Engineer: Which surface does this nanobody cover? Its target is a chemotaxis protein from Alphaproteobacteria.

Target sequence: MGHIPSVKIDAAPGELIDKITILEIKAERIDDAMKRANVTYELATLTNALNLAIETSEQISDLSDRLKAVNERLWETEDAIRECESRQDFGQVFIDLARSVYRLNDVRSDIKRSINMLLGARIIEEKSYSDY

Starting binder: EVQLVESGGGLVQPGGSLRLSCAASGFTSKIKTMGWFRQAPGQEREFVALINVRVGSTDYSDSARGRFTISRDNAKNTVYLQMNSLKPEDTGVYFCAATNLRFGFREKNIHYWGQGTQVTVSS

The predicted pose of the binder on its target:
């Protein structure tokens, strides 16, 4: 019972994959060599932890690709919002961008939930009553 | 549909270096990870190194870390394994491997294998 490690990776694989996709975007887009090296190190570390913790599948790979695409759209939308802020332009474009953030985050949450559901039974069984 | 062709294996003295190459051809657009496994006689095939083909992040087995470097030439669709400070225990057949899966660079998850190239470290 008290043998569950403090990591809790099994409890939130969707959160780990979400972070991995964000680190991938950072590695592709950040120009500062030091920041990119730090990102790449963290990316490798988390990817290795995930590879040890889960049984992968094409379904997980597809969901992860969709999650990355949503996070890329969020990155671009947030950049566009910052440009509106720099010009003090809070017109219809700004409003549309802000509403897009809500819609994209809903999609992101749905994908993370799908990942958790797909992996949850296997991980939960090691943690829960698969020992019945 | 996807072919992986290794080259660069051979006989080398302890402490020496070799550079393995793996050229990928065919429908490679879905490949997410490439890398290397090796197999000594009588042993199971073991992971050596991997590279994510898009972002270029790498990982290594404990035995390879610090001595081996994996890299990729995007223009040539080719992956390299630079092996330095070679030891007799590095002897084996080195297989190029590729997968369309995002995670789990393990033998059972590999979609494409090369034919293997022999590396022999002996005096």
């Amino acid at each position: 019972m008290g043998h569950i490690p403090s990591v809790k990776i099994d409890a939130a694989p969707g959160e780990l994959i979400d972070k991995i996709t964000i680190l991938e975007i950072k590695a592709e887009r950040i120009d500062d060599a030091m920041k990119r090296a730090n990102v790449t190190y963290e990316l490798a570390t988390l990817t290795n932890a995930l590879n040890l913790a889960i049984e992968t599948s094409e379904q997980i790979s597809d969901l992860s690709d969709r999650l990355k695409a949503v996070n890329e759209r969020l990155w671009e939308t947030e950049d566009a919002i910052r440009e509106c802020e720099s010009r003090q332009d809070f017109g219809q474009v700004f409003i549309d961008l802000a509403r897009s953030v809500y819609r994209l985050n809903d999609v992101r949450s749905d994908i993370k939930r799908s990942i958790n559901m797909l992996l949850g039974a296997r991980i939960i069984e090691e943690k829960s009553y698969s020992d019945y | 549909e996807v072919q992986l062709v290794e080259s660069g294996g051979g006989l080398v003295q302890p402490g020496g270096s070799l550079r393995l190459s793996c050229a990928a051809s065919g429908f490679t657009s879905k490949i997410k990870t490439m890398g290397w496994f090796r197999q000594a006689p009588g042993q199971e095939r073991e992971f050596v190194a991997l590279i994510n083909v898009r972002v270029g992040s790498t990982d290594y087995s404990d035995s390879a870390r610090g001595r081996f470097t994996i890299s990729r030439d995007n223009a040539k669709n080719t992956v390299y394994l630079q092996m330095n400070s070679l030891k007799p225990e590095d002897t084996g057949v080195y297989f190029c491997a590729a997968t369309n899966l995002r995670f789990g660079f393990r033998e059972k998850n590999i979609h494409y294998w090369g034919q293997g190239t022999q590396v022999t470290v002996s005096s």

Analyst: It covers a mostly helical face, where hydrophobic target residues such as Ile17, Leu43 and Leu50 accompany acidic ones such as Glu24, Glu28 and Asp65. Numbering is sequential along each chain, with no antibody scheme. The structures and every shift in binding are computed, without experimental confirmation.

Engineer: The first trial is K32L in CDR1, where the lysine forms a salt bridge with target Asp65. What does that do to binding?

Analyst: Predicted binding is about the same, so the starting design remains the running best. Leucine makes no steady contact, while binder Arg102 and Phe103 gain contacts with target Thr56 and Ile54. Those may compensate, or the bridge may be worth little.

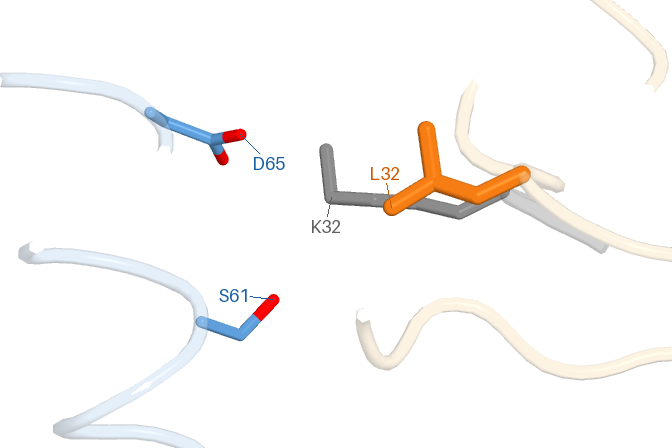
K32L near target Ser61 and Asp65, with the old side chain gray, the new one orange and target residues blue. These views use one predicted model apiece and draw its polar contacts as dashes; a bond that most other predictions lack is treated as absent in the text.

Engineer: In CDR3, Phe103 rests against target Ile17, Ile20, Thr47, Leu50 and Ile60. Does F103T make the binder less effective or more?

Analyst: Far less effective, in the prediction. No reliable bound arrangement emerges. Threonine is probably too small and polar to cover this largely hydrophobic patch.

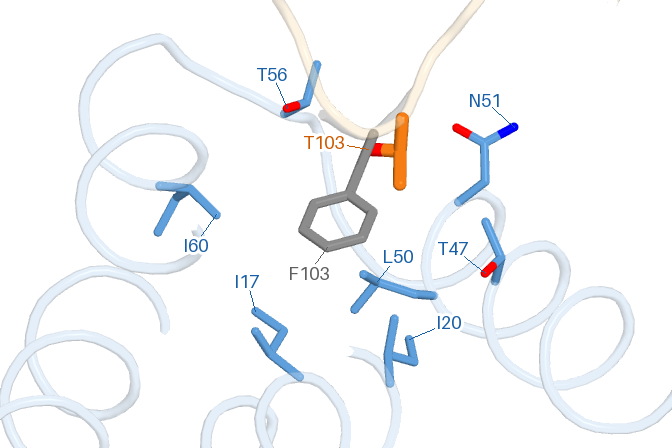
F103T with target Ile17, Ile20, Thr47, Leu50 and Ile60.

Engineer: Gly104 in CDR3 makes a backbone hydrogen bond with target Asn51. With G104Y, would the binder hold on more firmly?

Analyst: No, the modelled hold is less firm. Tyrosine hydrogen-bonds to the target backbone at Asn51 and Ile54 and touches Glu55 and Thr56. But binder Phe103 loses target Ile60, and binder Arg106 loses its bond to Asn51, so the bulk may disturb its neighbours.

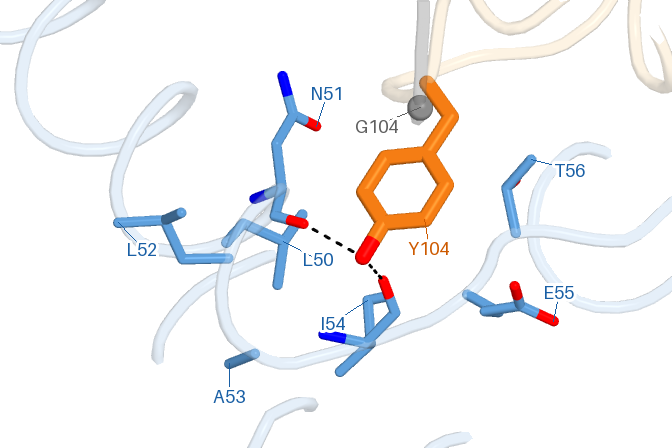
G104Y with target Asn51, Ile54, Glu55 and Thr56.

Engineer: Arg102 in CDR3 forms salt bridges with target Glu24 and Asp65, touches Ser61 and Ser64, and has a backbone hydrogen bond with Ser61. Tighter or looser after R102P?

Analyst: Much looser, as predicted, with no dependable placement on the target. Proline removes the positive charge and constrains the backbone, and either could matter.

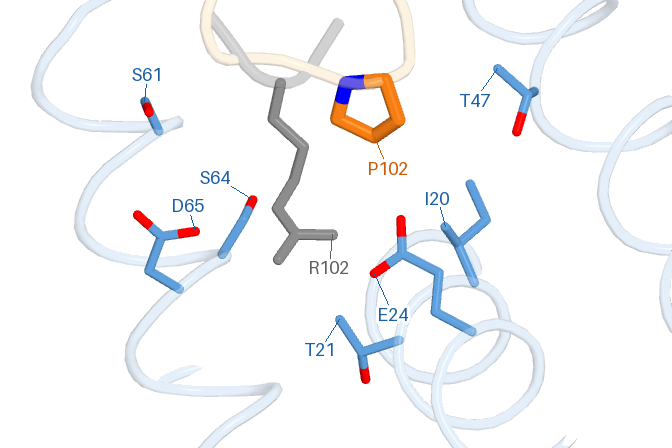
R102P with target Glu24, Ser61, Ser64 and Asp65.

Engineer: V55Y and N100D come together. Val55 in CDR2 touches target Glu24, Ala27, Glu28 and Leu43, while Asn100 in CDR3 only grazes target Ser61. Is binding up, down or flat?

Analyst: Predicted binding is up, and both changes join the running best. Tyr55 keeps valine's contacts and adds hydrogen bonds to target Glu28 and Lys68, while Asp100 still just grazes Ser61. The tyrosine offers a plausible explanation, but this trial cannot separate the two.

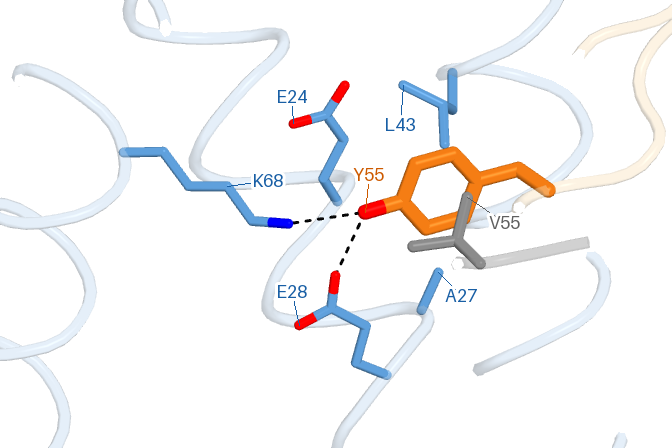
V55Y with target Glu24, Ala27, Glu28, Leu43 and Lys68.

Engineer: The binder's Ser57, in CDR2, touches target Ala44. What consequence does S57Y have?

Analyst: Computed binding becomes stronger, and the change is kept. The ring spreads across target Leu43, Ala44 and Thr47, probably burying helix surface that serine cannot reach.

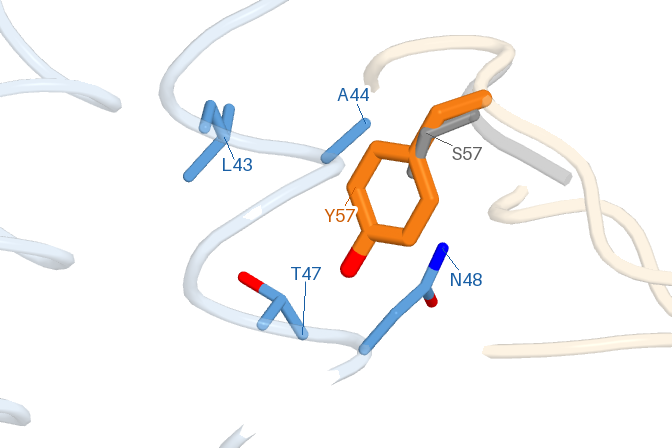
S57Y with target Leu43, Ala44 and Thr47.

Engineer: Y55H replaces the binder tyrosine that bonds to target Glu28 and Lys68. Is the binder less effective or more?

Analyst: It is predicted to be less effective. Histidine hydrogen-bonds to target Glu24 but gives up both earlier bonds and the Ala27 contact. The shorter side chain apparently cannot reach the same partners.

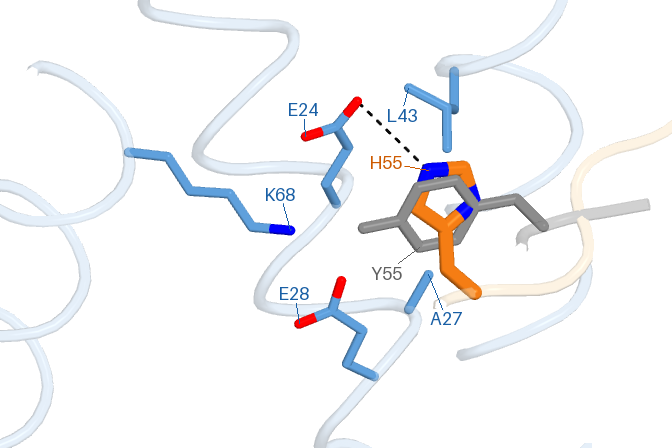
Y55H with target Glu24, Ala27, Glu28 and Lys68.

Engineer: Binder Arg102 pairs with target Glu24 and Asp65, yet lies near the target's positive Lys68. Would R102D give a firmer hold?

Analyst: No, the expected hold is far weaker. Aspartate puts a negative charge beside both target acids, likely turning attraction into repulsion.

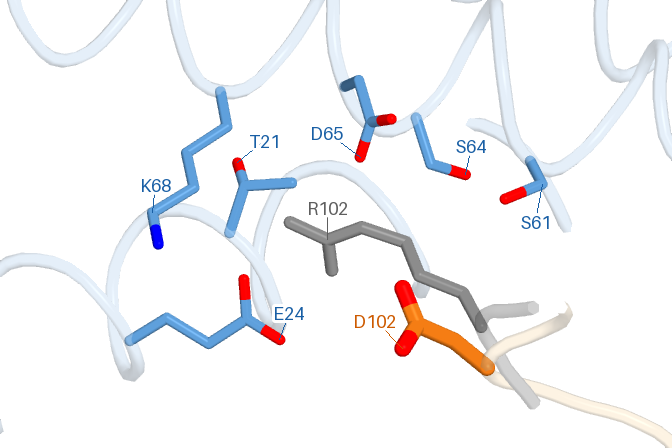
R102D with target Glu24, Asp65 and Lys68.

Engineer: Asn109 in CDR3 only brushes target Thr56. Tighter or looser after N109L?

Analyst: Looser, by prediction. Leucine is just as peripheral. Binder Arg102 loses a backbone hydrogen bond with Thr56, but other contacts form, so the contacts give no clear explanation.

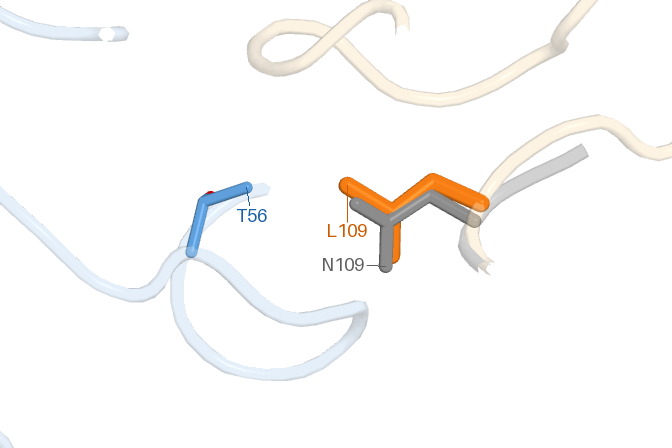
N109L with target Thr56.

Engineer: Next are Y55F and F103A together. Binder Tyr55 bonds to target Glu28 and Lys68, and binder Phe103 now lies against target Ile17, Ile20, Thr47, Leu50 and Ser64. Up, down or flat?

Analyst: Down, in the model. Phe55 keeps the packing but lacks the hydrogen-bonding hydroxyl, and Ala103 hardly reaches the target. Both losses could contribute, in unknown shares.

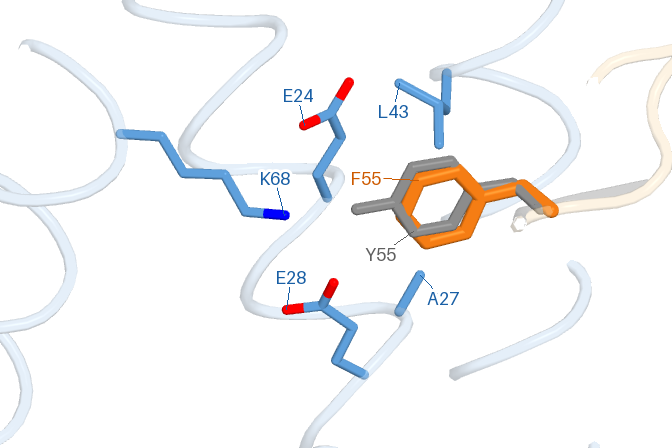
Y55F with target Glu24, Ala27, Glu28, Leu43 and Lys68.

Engineer: Leu101 in CDR3 sits against target Thr56 and Glu58. How does L101F affect binding?

Analyst: Predicted binding strengthens, making this the running best. Phenylalanine covers target Thr56, Ser57, Glu58 and Ser61, where a loop enters a helix. Its broad face may outweigh the two backbone hydrogen bonds that binder Arg102 loses.

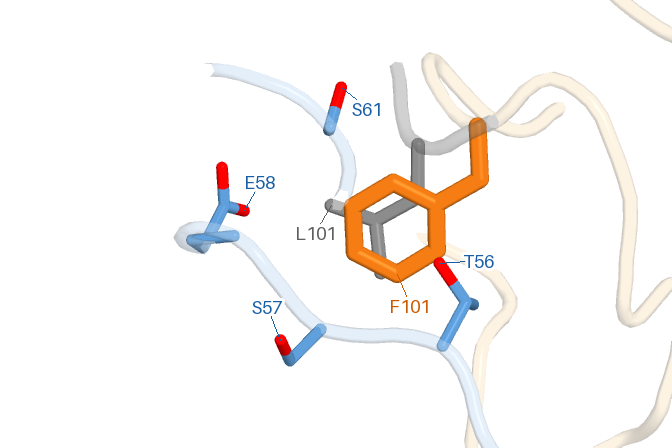
L101F with target Thr56, Ser57, Glu58 and Ser61.

Engineer: K32Y and Y55H replace the binder's partner for target Asp65 and its hydrogen-bonding partner for target Glu28 and Lys68. Is it less effective or more?

Analyst: Far less effective, by prediction. Tyr32 only skims target Glu24, His55 touches Glu24 and Leu43 without hydrogen bonds, and binder Arg54 loses its salt bridge to target Glu28. Several lost polar links may add up, though K32Y's own share is not isolated.

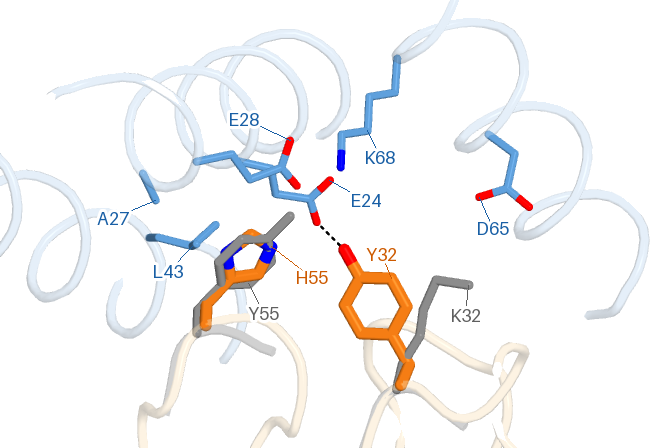
K32Y and Y55H with target Glu24, Glu28, Asp65 and Lys68.

Engineer: Besides its hydrogen bonds, binder Tyr55 touches target Glu24, Ala27, Glu28 and Leu43. Would Y55W hold more firmly?

Analyst: No, less firmly in the model. Tryptophan keeps three of those contacts but loses Glu24 and both hydrogen bonds. Tyrosine's shape and hydroxyl seem to matter more than ring size.

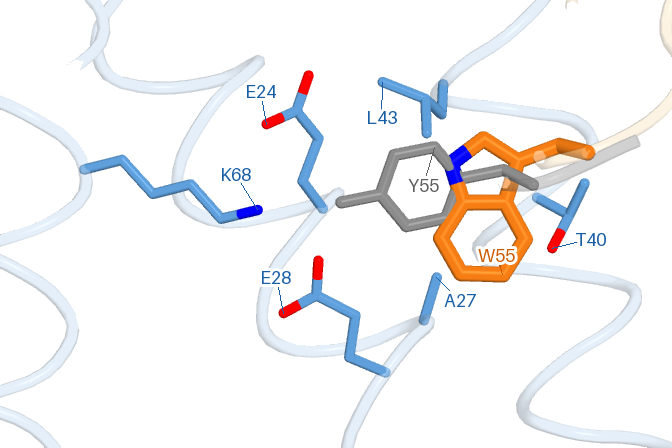
Y55W with target Glu24, Ala27, Glu28, Leu43 and Lys68.

Engineer: Binder Arg102 still bridges target Glu24 and Asp65. Tighter or looser with R102Y?

Analyst: The prediction is much looser, and no trustworthy complex emerges. Proline, aspartate and tyrosine all fare badly, suggesting that this acidic pair needs a long, positive side chain.

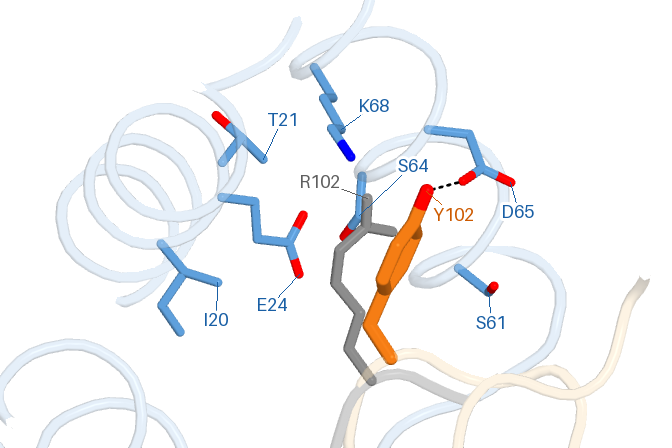
R102Y with target Glu24, Ser64 and Asp65.

Engineer: Arg106 in CDR3 bonds to the backbone of target Asn51 and forms a salt bridge with Glu55. Up, down or flat after R106L?

Analyst: Computed binding goes down. Leucine settles against target Leu52 and loses both polar links. Contacts elsewhere come and go, but the new packing apparently does not replace what arginine supplies.

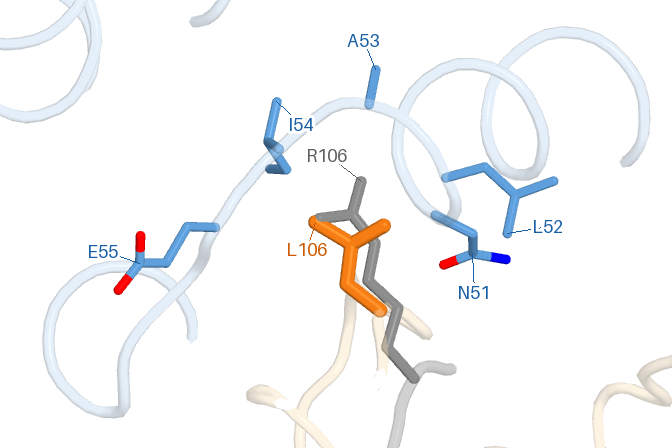
R106L with target Asn51, Leu52 and Glu55.

Engineer: In the running best, Phe103 contacts target Ile17, Leu50, Asn51, Ile54 and Thr56. What follows from F103N?

Analyst: Predicted binding becomes much weaker. Asparagine retains only Leu50. As with threonine, a small polar group seems a poor match for the hydrophobic patch.

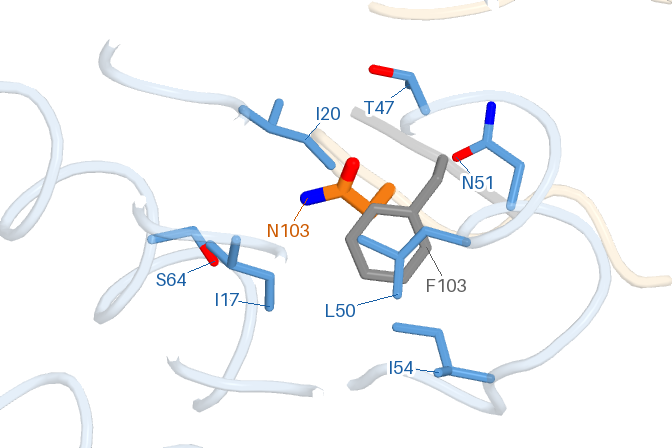
F103N with target Ile17, Leu50, Asn51 and Ile54.

Engineer: G104Y returns on the present running best, whose glycine still bonds to target Asn51. Is the binder less effective or more?

Analyst: Far less effective, as modelled. Tyrosine keeps the backbone bond and touches target Thr56, but binder Arg54, Tyr55 and Tyr57 each lose a contact. Bulk here may shift how the whole nanobody sits.

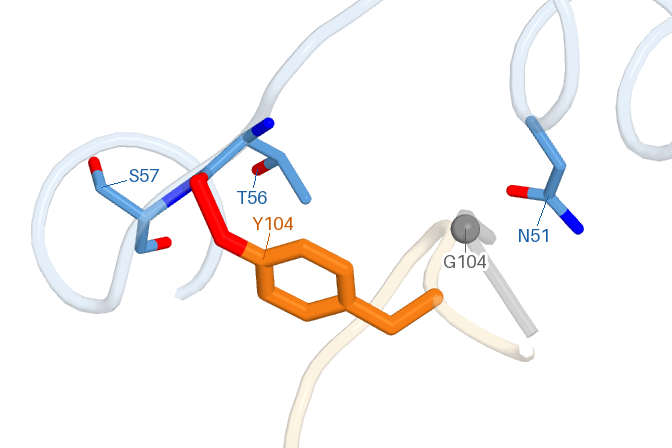
G104Y with target Asn51, Thr56 and Ser57.

Engineer: Y57T comes with F103Y. Binder Tyr57 covers target Thr40, Leu43, Ala44 and Thr47, hydrogen-bonding to the last, while binder Phe103 occupies the patch around target Ile17 and Leu50. Would the hold be firmer?

Analyst: No, it is predicted to be less firm. Thr57 keeps only Ala44, while Tyr103 touches target Ile17, Leu50, Ile54, Ile60 and Ser64. Lost helix coverage or a hydroxyl in a greasy patch could be responsible; the trial does not distinguish them.

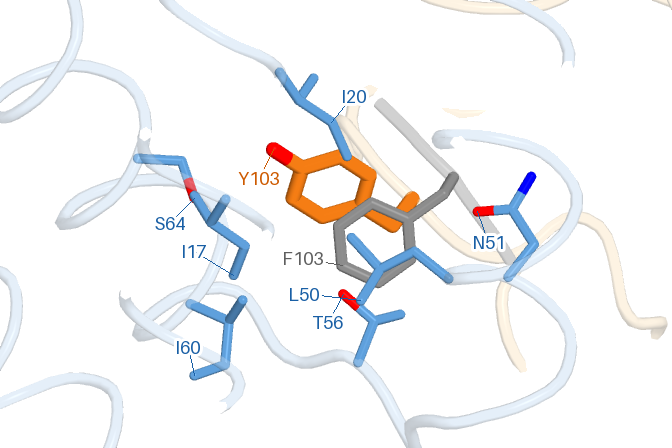
F103Y with target Ile17, Leu50, Ile60 and Ser64.

Engineer: Which design is best overall?

Analyst: The one carrying V55Y, S57Y, N100D and L101F. It is predicted to bind far better than the start, with a confidently modelled interface.

Final binder: EVQLVESGGGLVQPGGSLRLSCAASGFTSKIKTMGWFRQAPGQEREFVALINVRYGYTDYSDSARGRFTISRDNAKNTVYLQMNSLKPEDTGVYFCAATDFRFGFREKNIHYWGQGTQVTVSS

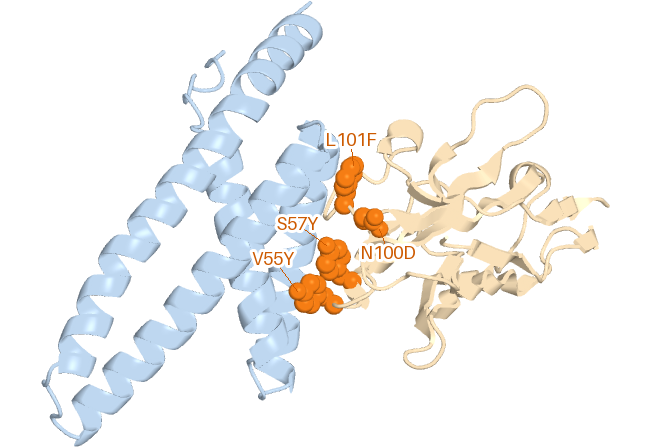
The final complex, with the target pale blue, the binder pale orange and side chains that differ from the start as orange spheres.

Engineer: So what does this target want from a binder?

Analyst: In CDR3, the predictions favor arginine at 102 between target Glu24 and Asp65, a large hydrophobic ring at 103 against target Ile17 and Leu50, and glycine over a bulky ring at 104. They also favor phenylalanine at 101 along target Thr56 to Ser61, and arginine at 106 facing target Glu55.

In CDR2, they favor two tyrosines that both pack and hydrogen-bond: Tyr55 reaching target Glu28 and Lys68, and Tyr57 lying along the target helix from Thr40 to Thr47.

They argue against removing the positive charge at binder positions 102 or 106, putting small polar residues at 103, swapping Tyr55 for histidine or tryptophan, or placing leucine at 109. Added aromatic surface is expected to help where it extends the interface without unseating the side chains that already carry it.